# Antibody Fv designs against a Bacillota carrier domain-containing protein

Target, a carrier domain-containing protein from Bacillota: MNIKKYEVYKMMANILNVEINQISKINYDDDFANYGMTSILAIKLVVMLEEKYNFEFHDSDLLFDKFNTFNKLFALLESY

Starting Fv, numbered sequentially along each chain: VH: QVQLQQSGPGLVKPSGTLSLTCAVSGASIYDSFLWSWVRQSPGRGLEWIGGIIDSDNTDYSPSLKSRVTMSVDQPKNQFSLHLTSVTAADTAVYYCARLGKSLSYWGQGTLVTVSS VL: DIQLTQSPSSLSVSVGDRVTITCRASQAISNVIAWYQQKPGKAPKLLLYAVSKLQSGVPSRFSGSGSGTDFTLTISSLQPEDFATYYCQHISSGIFFGGGTKVEIK

Structure prediction before any mutation:
Amino acid sequence: MNIKKYEVYKMMANILNVEINQISKINYDDDFANYGMTSILAIKLVVMLEEKYNFEFHDSDLLFDKFNTFNKLFALLESY
Amino acid sequence: QVQLQQSGPGLVKPSGTLSLTCAVSGASIYDSFLWSWVRQSPGRGLEWIGGIIDSDNTDYSPSLKSRVTMSVDQPKNQFSLHLTSVTAADTAVYYCARLGKSLSYWGQGTLVTVSS
Amino acid sequence: DIQLTQSPSSLSVSVGDRVTITCRASQAISNVIAWYQQKPGKAPKLLLYAVSKLQSGVPSRFSGSGSGTDFTLTISSLQPEDFATYYCQHISSGIFFGGGTKVEIK
Repeated sequence: MNIKKYEVYKMMANILNVEINQISKINYDDDFANYGMTSILAIKLVVMLEEKYNFEFHDSDLLFDKFNTFNKLFALLESY
Repeated sequence: QVQLQQSGPGLVKPSGTLSLTCAVSGASIYDSFLWSWVRQSPGRGLEWIGGIIDSDNTDYSPSLKSRVTMSVDQPKNQFSLHLTSVTAADTAVYYCARLGKSLSYWGQGTLVTVSS
Repeated sequence: DIQLTQSPSSLSVSVGDRVTITCRASQAISNVIAWYQQKPGKAPKLLLYAVSKLQSGVPSRFSGSGSGTDFTLTISSLQPEDFATYYCQHISSGIFFGGGTKVEIK
């Protein structure tokens, strides 16, 4: 699928209630939990991504530790 | 198939601690889902209590956070709820559940009554 | 804080009726809304998530719609097994449920 990083940054900014430039500065190997992401909020991200890109994650990929950094998240999305 | 089986006492004295355990089959407790507890009372409906991934990763409802702890027992593939300083207001049916995109897998429910 | 108000709190209906249940948020919310069915003595059962997406194994007579503050669950033709209580749910800083709607036989 064709992922635009800026759109994912907008989703993250909305979920974490922060300005998008704070998201764009996150190191791609930093755990999102360090920026306020919780397992509950991660579900919002999953649903927003599925809606935006019109796909469904496999249940085995819904584990937060599989997408809790940008490197992991973008790699996972590329596999779809 | 993922199945959740609850155990624990159905009667707790006021000011005591409510303790329940949920045994997981068909999945590993180390899967990074949020292993959750929800309760239901006649007057207040459904209320999410919180959930646990592991000892370092918990999410507790703000209204109950000061009285709630949860734990995982990896060898037994189980997770547990502890709610301290209980009152009659904590009388409810307690459910364990696994949180994926939503609460798709639920335990059978345990009625816990807080009474002298 | 965002509150969910379900209406009506109860319905008396007949088999074959079209049933509509509403869930109203006190402020606009994202489309992370789920609907659950619960029968007496049983755990809740997921029907729909993300407003309108049908959970596997749920009959197509169940549908969901809405956005912003107003969300609905519709049963197009009520079946005997559909007499139950229905709950909406949203996700924010935690998981929050509506007060429920009891659908009972007329």

Nothing was tested experimentally, and all structures and effects on binding are model predictions.

## The CDR3 loops and the target helix around Ile40

The first design combined VH G100D with VL I91G and G94N, and was predicted to bind far worse than the starting Fv. VL Ile91, in CDR3, had rested against target Ile40, Ile43 and Lys44, while VH Gly100 and VL Gly94 only grazed Ile43 and Ile40, respectively. The variant could not be placed reliably on the target. Removing a hydrophobic side chain while adding polar ones beside these isoleucines may have disrupted the fit, but the individual effects could not be separated.

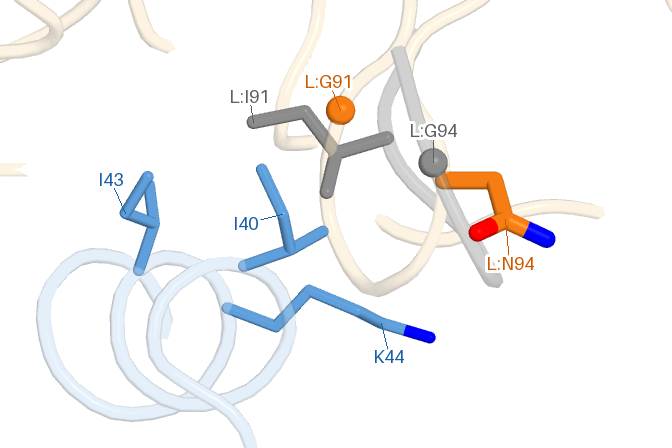
VL I91G and G94N laid onto the earlier pose near target Ile40, Ile43 and Lys44, with old side chains in gray, new ones in orange and target residues in blue. Here and below, any dashes link polar atoms that lie close in one sampled model; only those that persist from model to model count as bonds in the text.

With VH D31T and S32R and VL I91K, the next design was also predicted to bind far worse than the start. In VH CDR1, Ser32 had lain against target Leu63, which Asp31 only brushed. No dependable pose emerged. A lysine at VL 91 would bring a positive charge close to the target's isoleucines and its own Lys44, a plausible penalty, although the VH substitutions may have contributed.

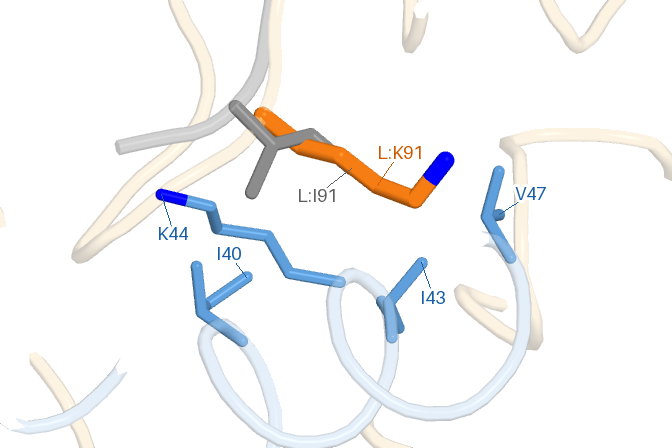
VL I91K laid onto the earlier pose, with target Ile40, Ile43, Lys44 and Val47.

VL I91S alone gave a design predicted to bind worse than the start. Its pose was uncertain, but the single substitution showed that this position mattered. Serine is small and polar, and probably could not replace the nonpolar surface that isoleucine presented to target Ile40, Ile43 and the aliphatic stem of Lys44.

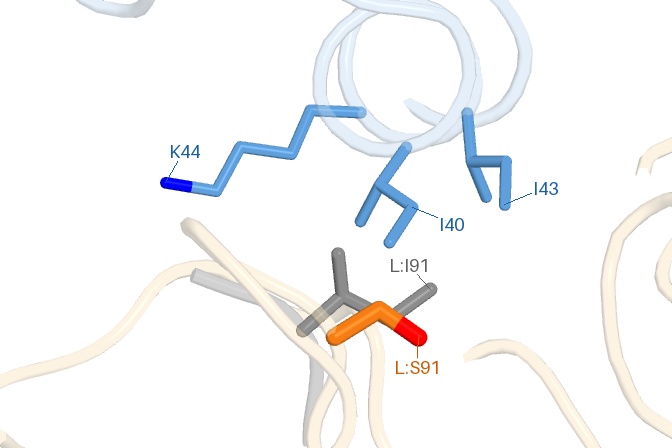
VL I91S beside target Ile40, Ile43 and Lys44.

Introducing VH L34N and L99G together with VL I95V left predicted binding about the same. VH Leu34 had packed against target Ser39 and Ile40, VH Leu99 against Ile43, and VL Ile95 against Ile40. Their smaller replacements made glancing contacts or, for the glycine, no consistent one.

The Fv shifted, and VL Val32 lost its contact with target Lys44. However, the backbones of VH Phe33 and Ile52 now hydrogen-bonded to target Ser39, and VH Ile53 met target Thr38. These gains may have offset the lost packing. The starting Fv remained the best design so far.

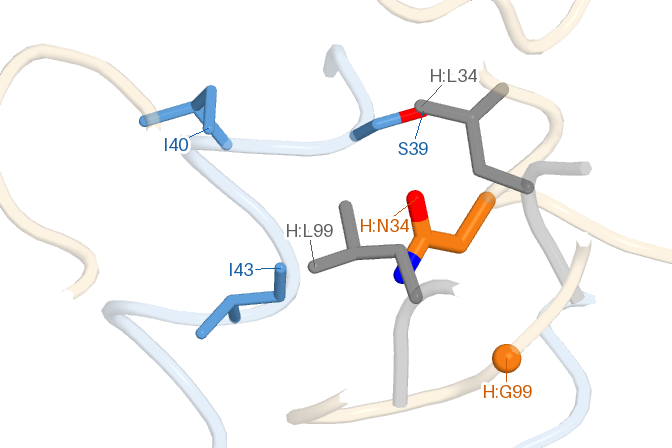
VH L34N and L99G with target Ser39, Ile40 and Ile43.

A design pairing VL N31S with VL I91S was predicted to bind worse than the start. Asn31, in VL CDR1, had made only slight contact with target Val47 and Glu51, and the variant had no well-defined pose. The result resembled that of I91S alone, so shortening Asn31 offered no evident rescue.

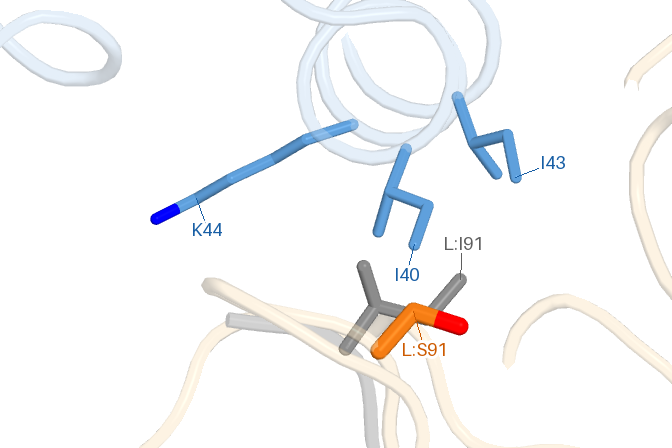
VL I91S shown against target Ile40, Ile43 and Lys44.

VH L99K with VL I95R produced a design predicted to bind far worse than the start, and its position on the target was unresolved. The original CDR3 side chains had covered target Ile43 and Ile40, respectively. Since smaller residues had been tolerated at both positions, the likelier problem was fitting long, charged side chains against a hydrophobic surface. Either substitution, or both, could have been responsible.

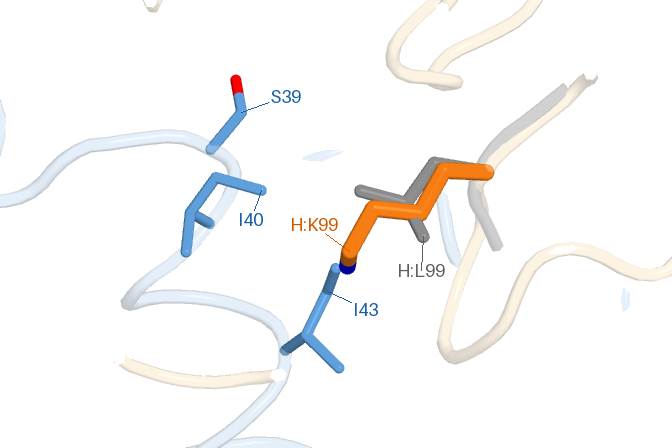
VH L99K laid onto the earlier pose near target Ser39, Ile40 and Ile43.

VL S92F made no appreciable difference to predicted binding and was not kept. The CDR3 serine had skimmed target Ile40 and Leu41, and phenylalanine merely skimmed Leu41 and Lys44. The aromatic ring apparently had room but found little to pack against.

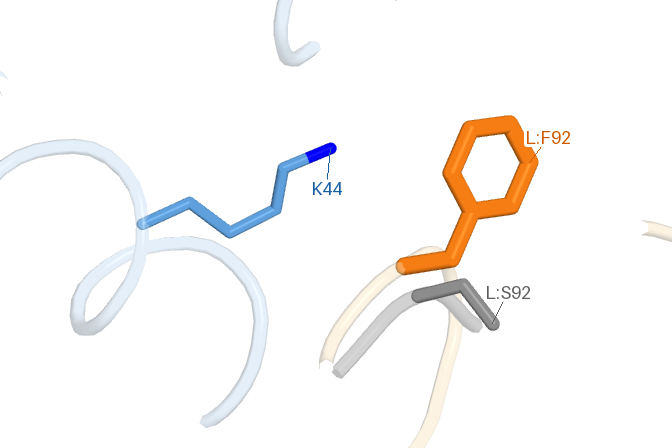
VL S92F next to target Lys44.

## VH CDR3 and the surface around target Glu50 and Leu62

The design carrying VH G100S was predicted to bind better than the start and became the best design so far. Whereas glycine had scarcely reached target Ile43, serine packed against Leu62. VH Ser32 gained hydrogen bonding to the backbone of target Phe64, VH Leu34 reached Ile43, and VL Asn31 reached Glu51.

In exchange, VH Lys101 lost target Val46, and VL Ile91 lost Ile40 and Ile43 while keeping Lys44. The small added side chain may have filled a gap and restrained the loop, letting the Fv settle differently.

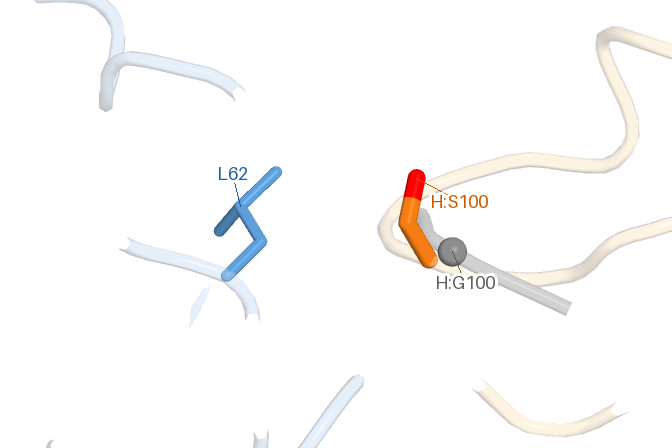
VH G100S beside target Leu62.

Adding VH K101G and VL G94M to this Ser100 design gave a variant predicted to bind far worse, with no reliable pose. VH Lys101 had formed a salt bridge with target Glu50 and packed against Glu50 and Leu62; glycine could supply neither the charge nor the reach. Methionine also added bulk where VL Gly94 had just touched target Ile40, so the loss could not be assigned to the lysine alone.

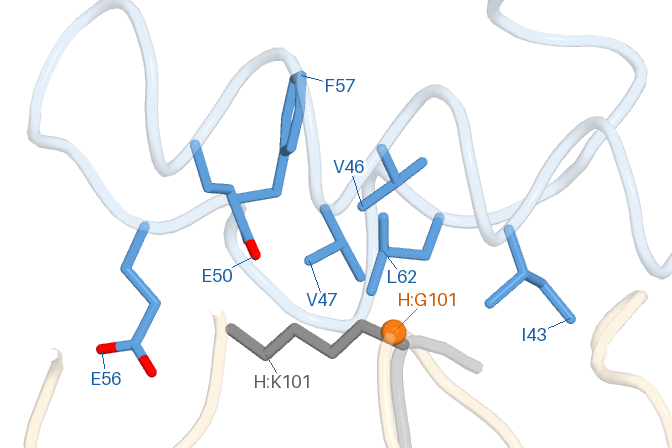
VH K101G with surrounding target residues, including Glu50, Glu56 and Leu62.

The combination of VH K101F with VL V32I and Y49N was likewise predicted to bind far worse than the best design so far. Besides the VH Lys101 salt bridge, it altered VL Val32, which lay against target Lys44 and Val47, and the framework residue VL Tyr49, which hydrogen-bonded to Glu50. The resulting complex was too uncertain to interpret. Phenylalanine cannot pair with a carboxylate as lysine does, and asparagine is much shorter than tyrosine, so Glu50 may have been left without partners.

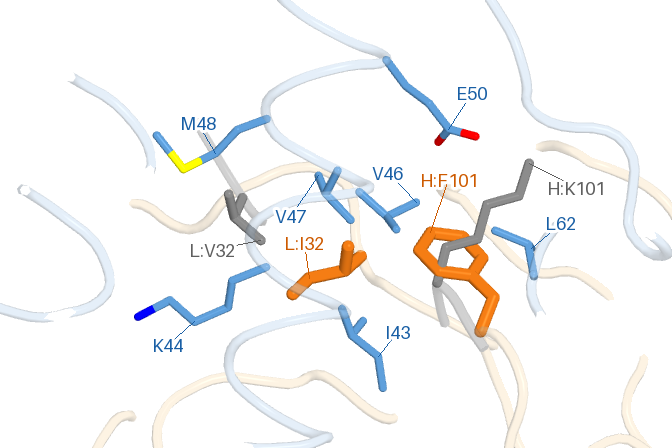
VH K101F and VL V32I near target Lys44, Val47, Glu50 and Leu62.

On its own, VL Y49E yielded a design predicted to bind worse than the best design so far. The tyrosine's hydrogen bond to target Glu50 disappeared, and glutamate made no persistent contact, plausibly because it was repelled by target Glu50 and Glu56. VL Lys53 gained a salt bridge to Glu50, and VH Lys101 and VL Ile91 recovered some packing. However, VH Leu34 lost target Ser39 and Ile43, and VH Asp59 lost a hydrogen bond to Thr38.

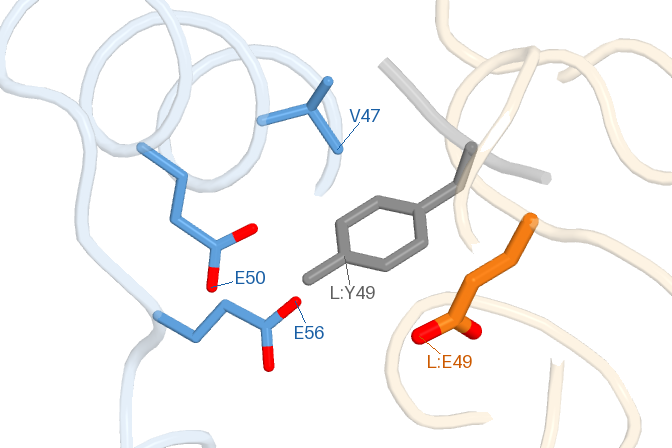
VL Y49E with target Val47, Glu50 and Glu56.

After the conservative substitution VH K101R, predicted binding was essentially unchanged. Arginine kept the salt bridge to target Glu50, added others to target Glu56 and Asp59, and hydrogen-bonded to the Phe57 backbone. It gave up the packing on Leu62, while VL Tyr49 switched its hydrogen bond from Glu50 to Glu56. The richer polar network thus brought no net gain, perhaps because of the lost packing and the cost of desolvating charged groups. The Ser100 design remained the best design so far.

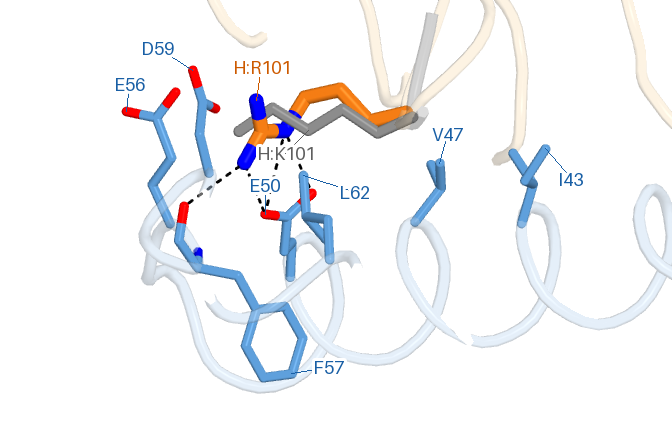
VH K101R among target Glu50, Glu56, Phe57, Asp59 and Leu62.

## The rim of the interface near target Lys44 and Leu63

A design with VH S32W and VL S30Q and G94L was predicted to bind worse than the best design so far. VH Ser32 had hydrogen-bonded to target Asp65 and the Phe64 backbone, and tryptophan replaced these bonds with packing on Leu63 and Phe64. VL Gln30 improved on the serine's faint contacts, hydrogen-bonding to target Asn14 and Lys44 and lying against Met48. VL Leu94, like glycine, only grazed Ile40.

Elsewhere, VH Phe33, Leu34 and Asp59 lost contacts with target Leu63, Ser39 and Thr38, respectively. The bulky tryptophan may have unsettled the VH side, although its effect was not isolated.

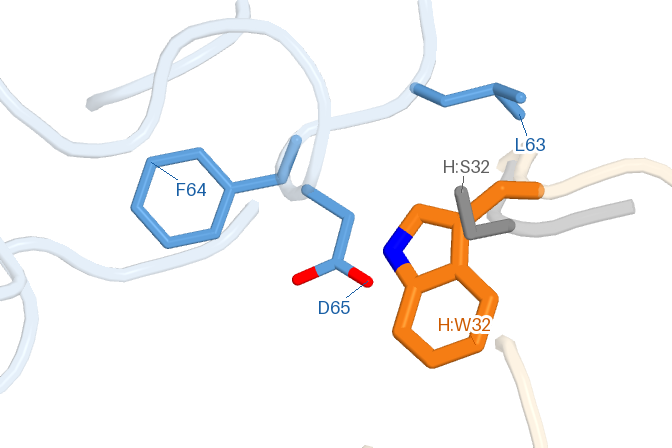
VH S32W beside target Leu63, Phe64 and Asp65.

When VH K101R was combined with VL S92D and G94A, the design was predicted to bind better and replaced the Ser100 design as the best design so far. Arginine again engaged target Glu50, Glu56, Asp59 and the Phe57 backbone. VL Asp92 turned a marginal contact into a salt bridge with target Lys44, while VL Ala94 still hardly touched Ile40. VL Val32 lost its packing on Lys44, and VH Asp59 its bond to Thr38.

Because K101R alone had been neutral, the gain seemed to require at least one of the VL substitutions. The new charge pair was the most evident candidate, but Asp92 was never examined separately.

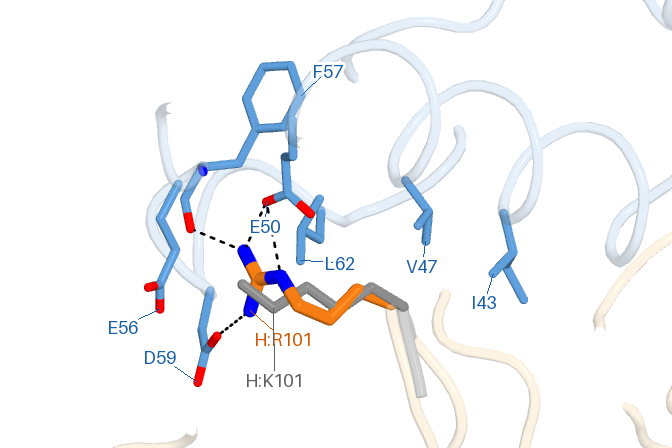
VH K101R with target Glu50, Glu56, Phe57, Asp59 and Leu62.

VH F33P, L34Q and S104D together were predicted to bind about as well as this new best design, and the combination was not kept. In CDR1, proline retained the phenylalanine's contact with target Leu62 but not Leu63. Glutamine only brushed Ser39 and Ile40, where leucine had packed against both and against Ile43. Neither residue at CDR3 position 104 engaged the target consistently.

Other VH contacts with target Leu63 and Phe64 were also lost. Gains on the VL side may have compensated: Val32 packed on target Lys44, Ile91 packed on Ile43, and Lys53 formed a salt bridge with Glu56.

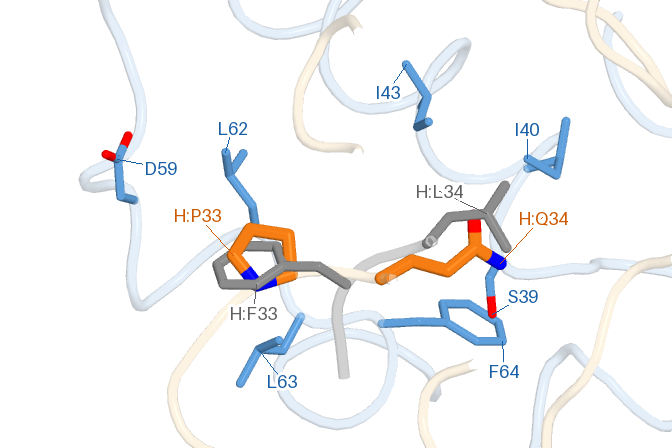
VH L34Q and F33P with target residues including Ser39, Ile40, Ile43, Leu62 and Leu63.

Pairing VH F33P with VL S30D gave a design predicted to bind better than the best design so far, and both substitutions were kept. VL Ser30 had packed only on target Met48. Aspartate preserved that contact, hydrogen-bonded to Asn14, and both packed against and formed a salt bridge with Lys44.

VH Pro33 again held only target Leu62, while VH Asp31 lost Leu63 and VH Ser32 lost a hydrogen bond to the Phe64 backbone. The contacts pointed to the added acid beside Lys44 as the likelier source of the gain, although proline could have helped by stiffening its loop.

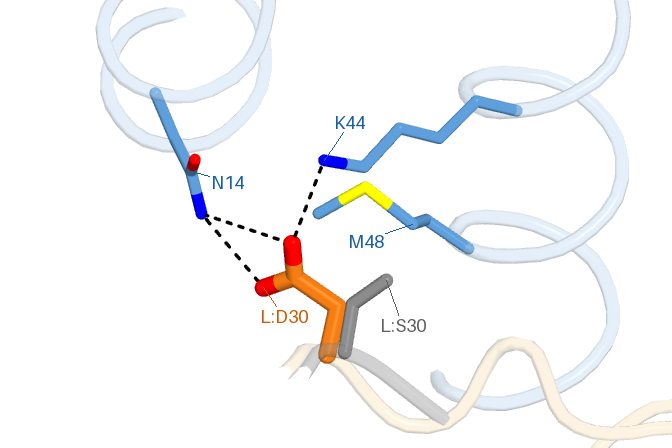
VL S30D with target Asn14, Lys44 and Met48.

## The resulting complex

The best design overall carried VH F33P, G100S and K101R and VL S30D, S92D and G94A. It was predicted to bind far better than the starting Fv, and its interface was modelled with confidence.

Final Fv: VH: QVQLQQSGPGLVKPSGTLSLTCAVSGASIYDSPLWSWVRQSPGRGLEWIGGIIDSDNTDYSPSLKSRVTMSVDQPKNQFSLHLTSVTAADTAVYYCARLSRSLSYWGQGTLVTVSS VL: DIQLTQSPSSLSVSVGDRVTITCRASQAIDNVIAWYQQKPGKAPKLLLYAVSKLQSGVPSRFSGSGSGTDFTLTISSLQPEDFATYYCQHIDSAIFFGGGTKVEIK

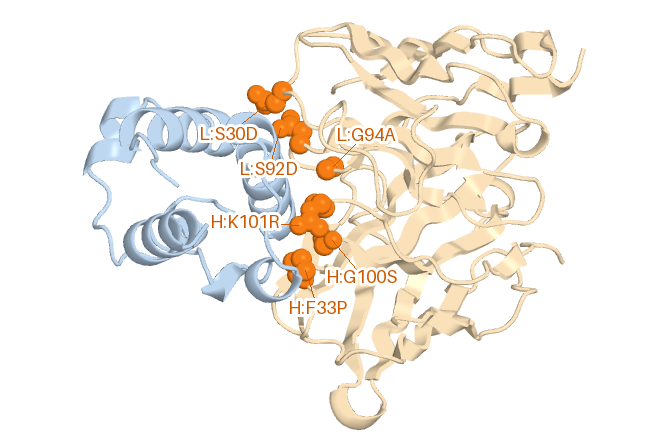
The whole final complex, with the target in pale blue, the Fv in pale orange and side chains that differ from the start as orange spheres.

## What the target wants from a binder

The predictions favored a nonpolar center over target Ile40 and Ile43, supplied by VH Leu34, Trp48 and Leu99 and VL Ile95, with VH Asp59 hydrogen-bonding to the adjacent Ser39 and Ile40 backbone. VL 91 was best left as isoleucine, which finally rested against Lys44. A small serine at VH 100 was preferred to glycine, and proline sufficed at VH 33 to contact Leu62.

Around this center, the favored designs matched the target's charges. Its acidic patch of Glu50, Glu56 and Asp59 suited lysine or arginine at VH 101 and a hydrogen-bonding tyrosine at VL 49. Target Lys44 suited aspartates at VL 30 and 92, although each was introduced alongside other substitutions.

The predictions argued most directly against serine at VL 91 and glutamate at VL 49. Evidence from combined substitutions also discouraged positive charges against the target's isoleucines, loss of the charge at VH 101, and bulky residues at VH 32 or anything larger than alanine at VL 94.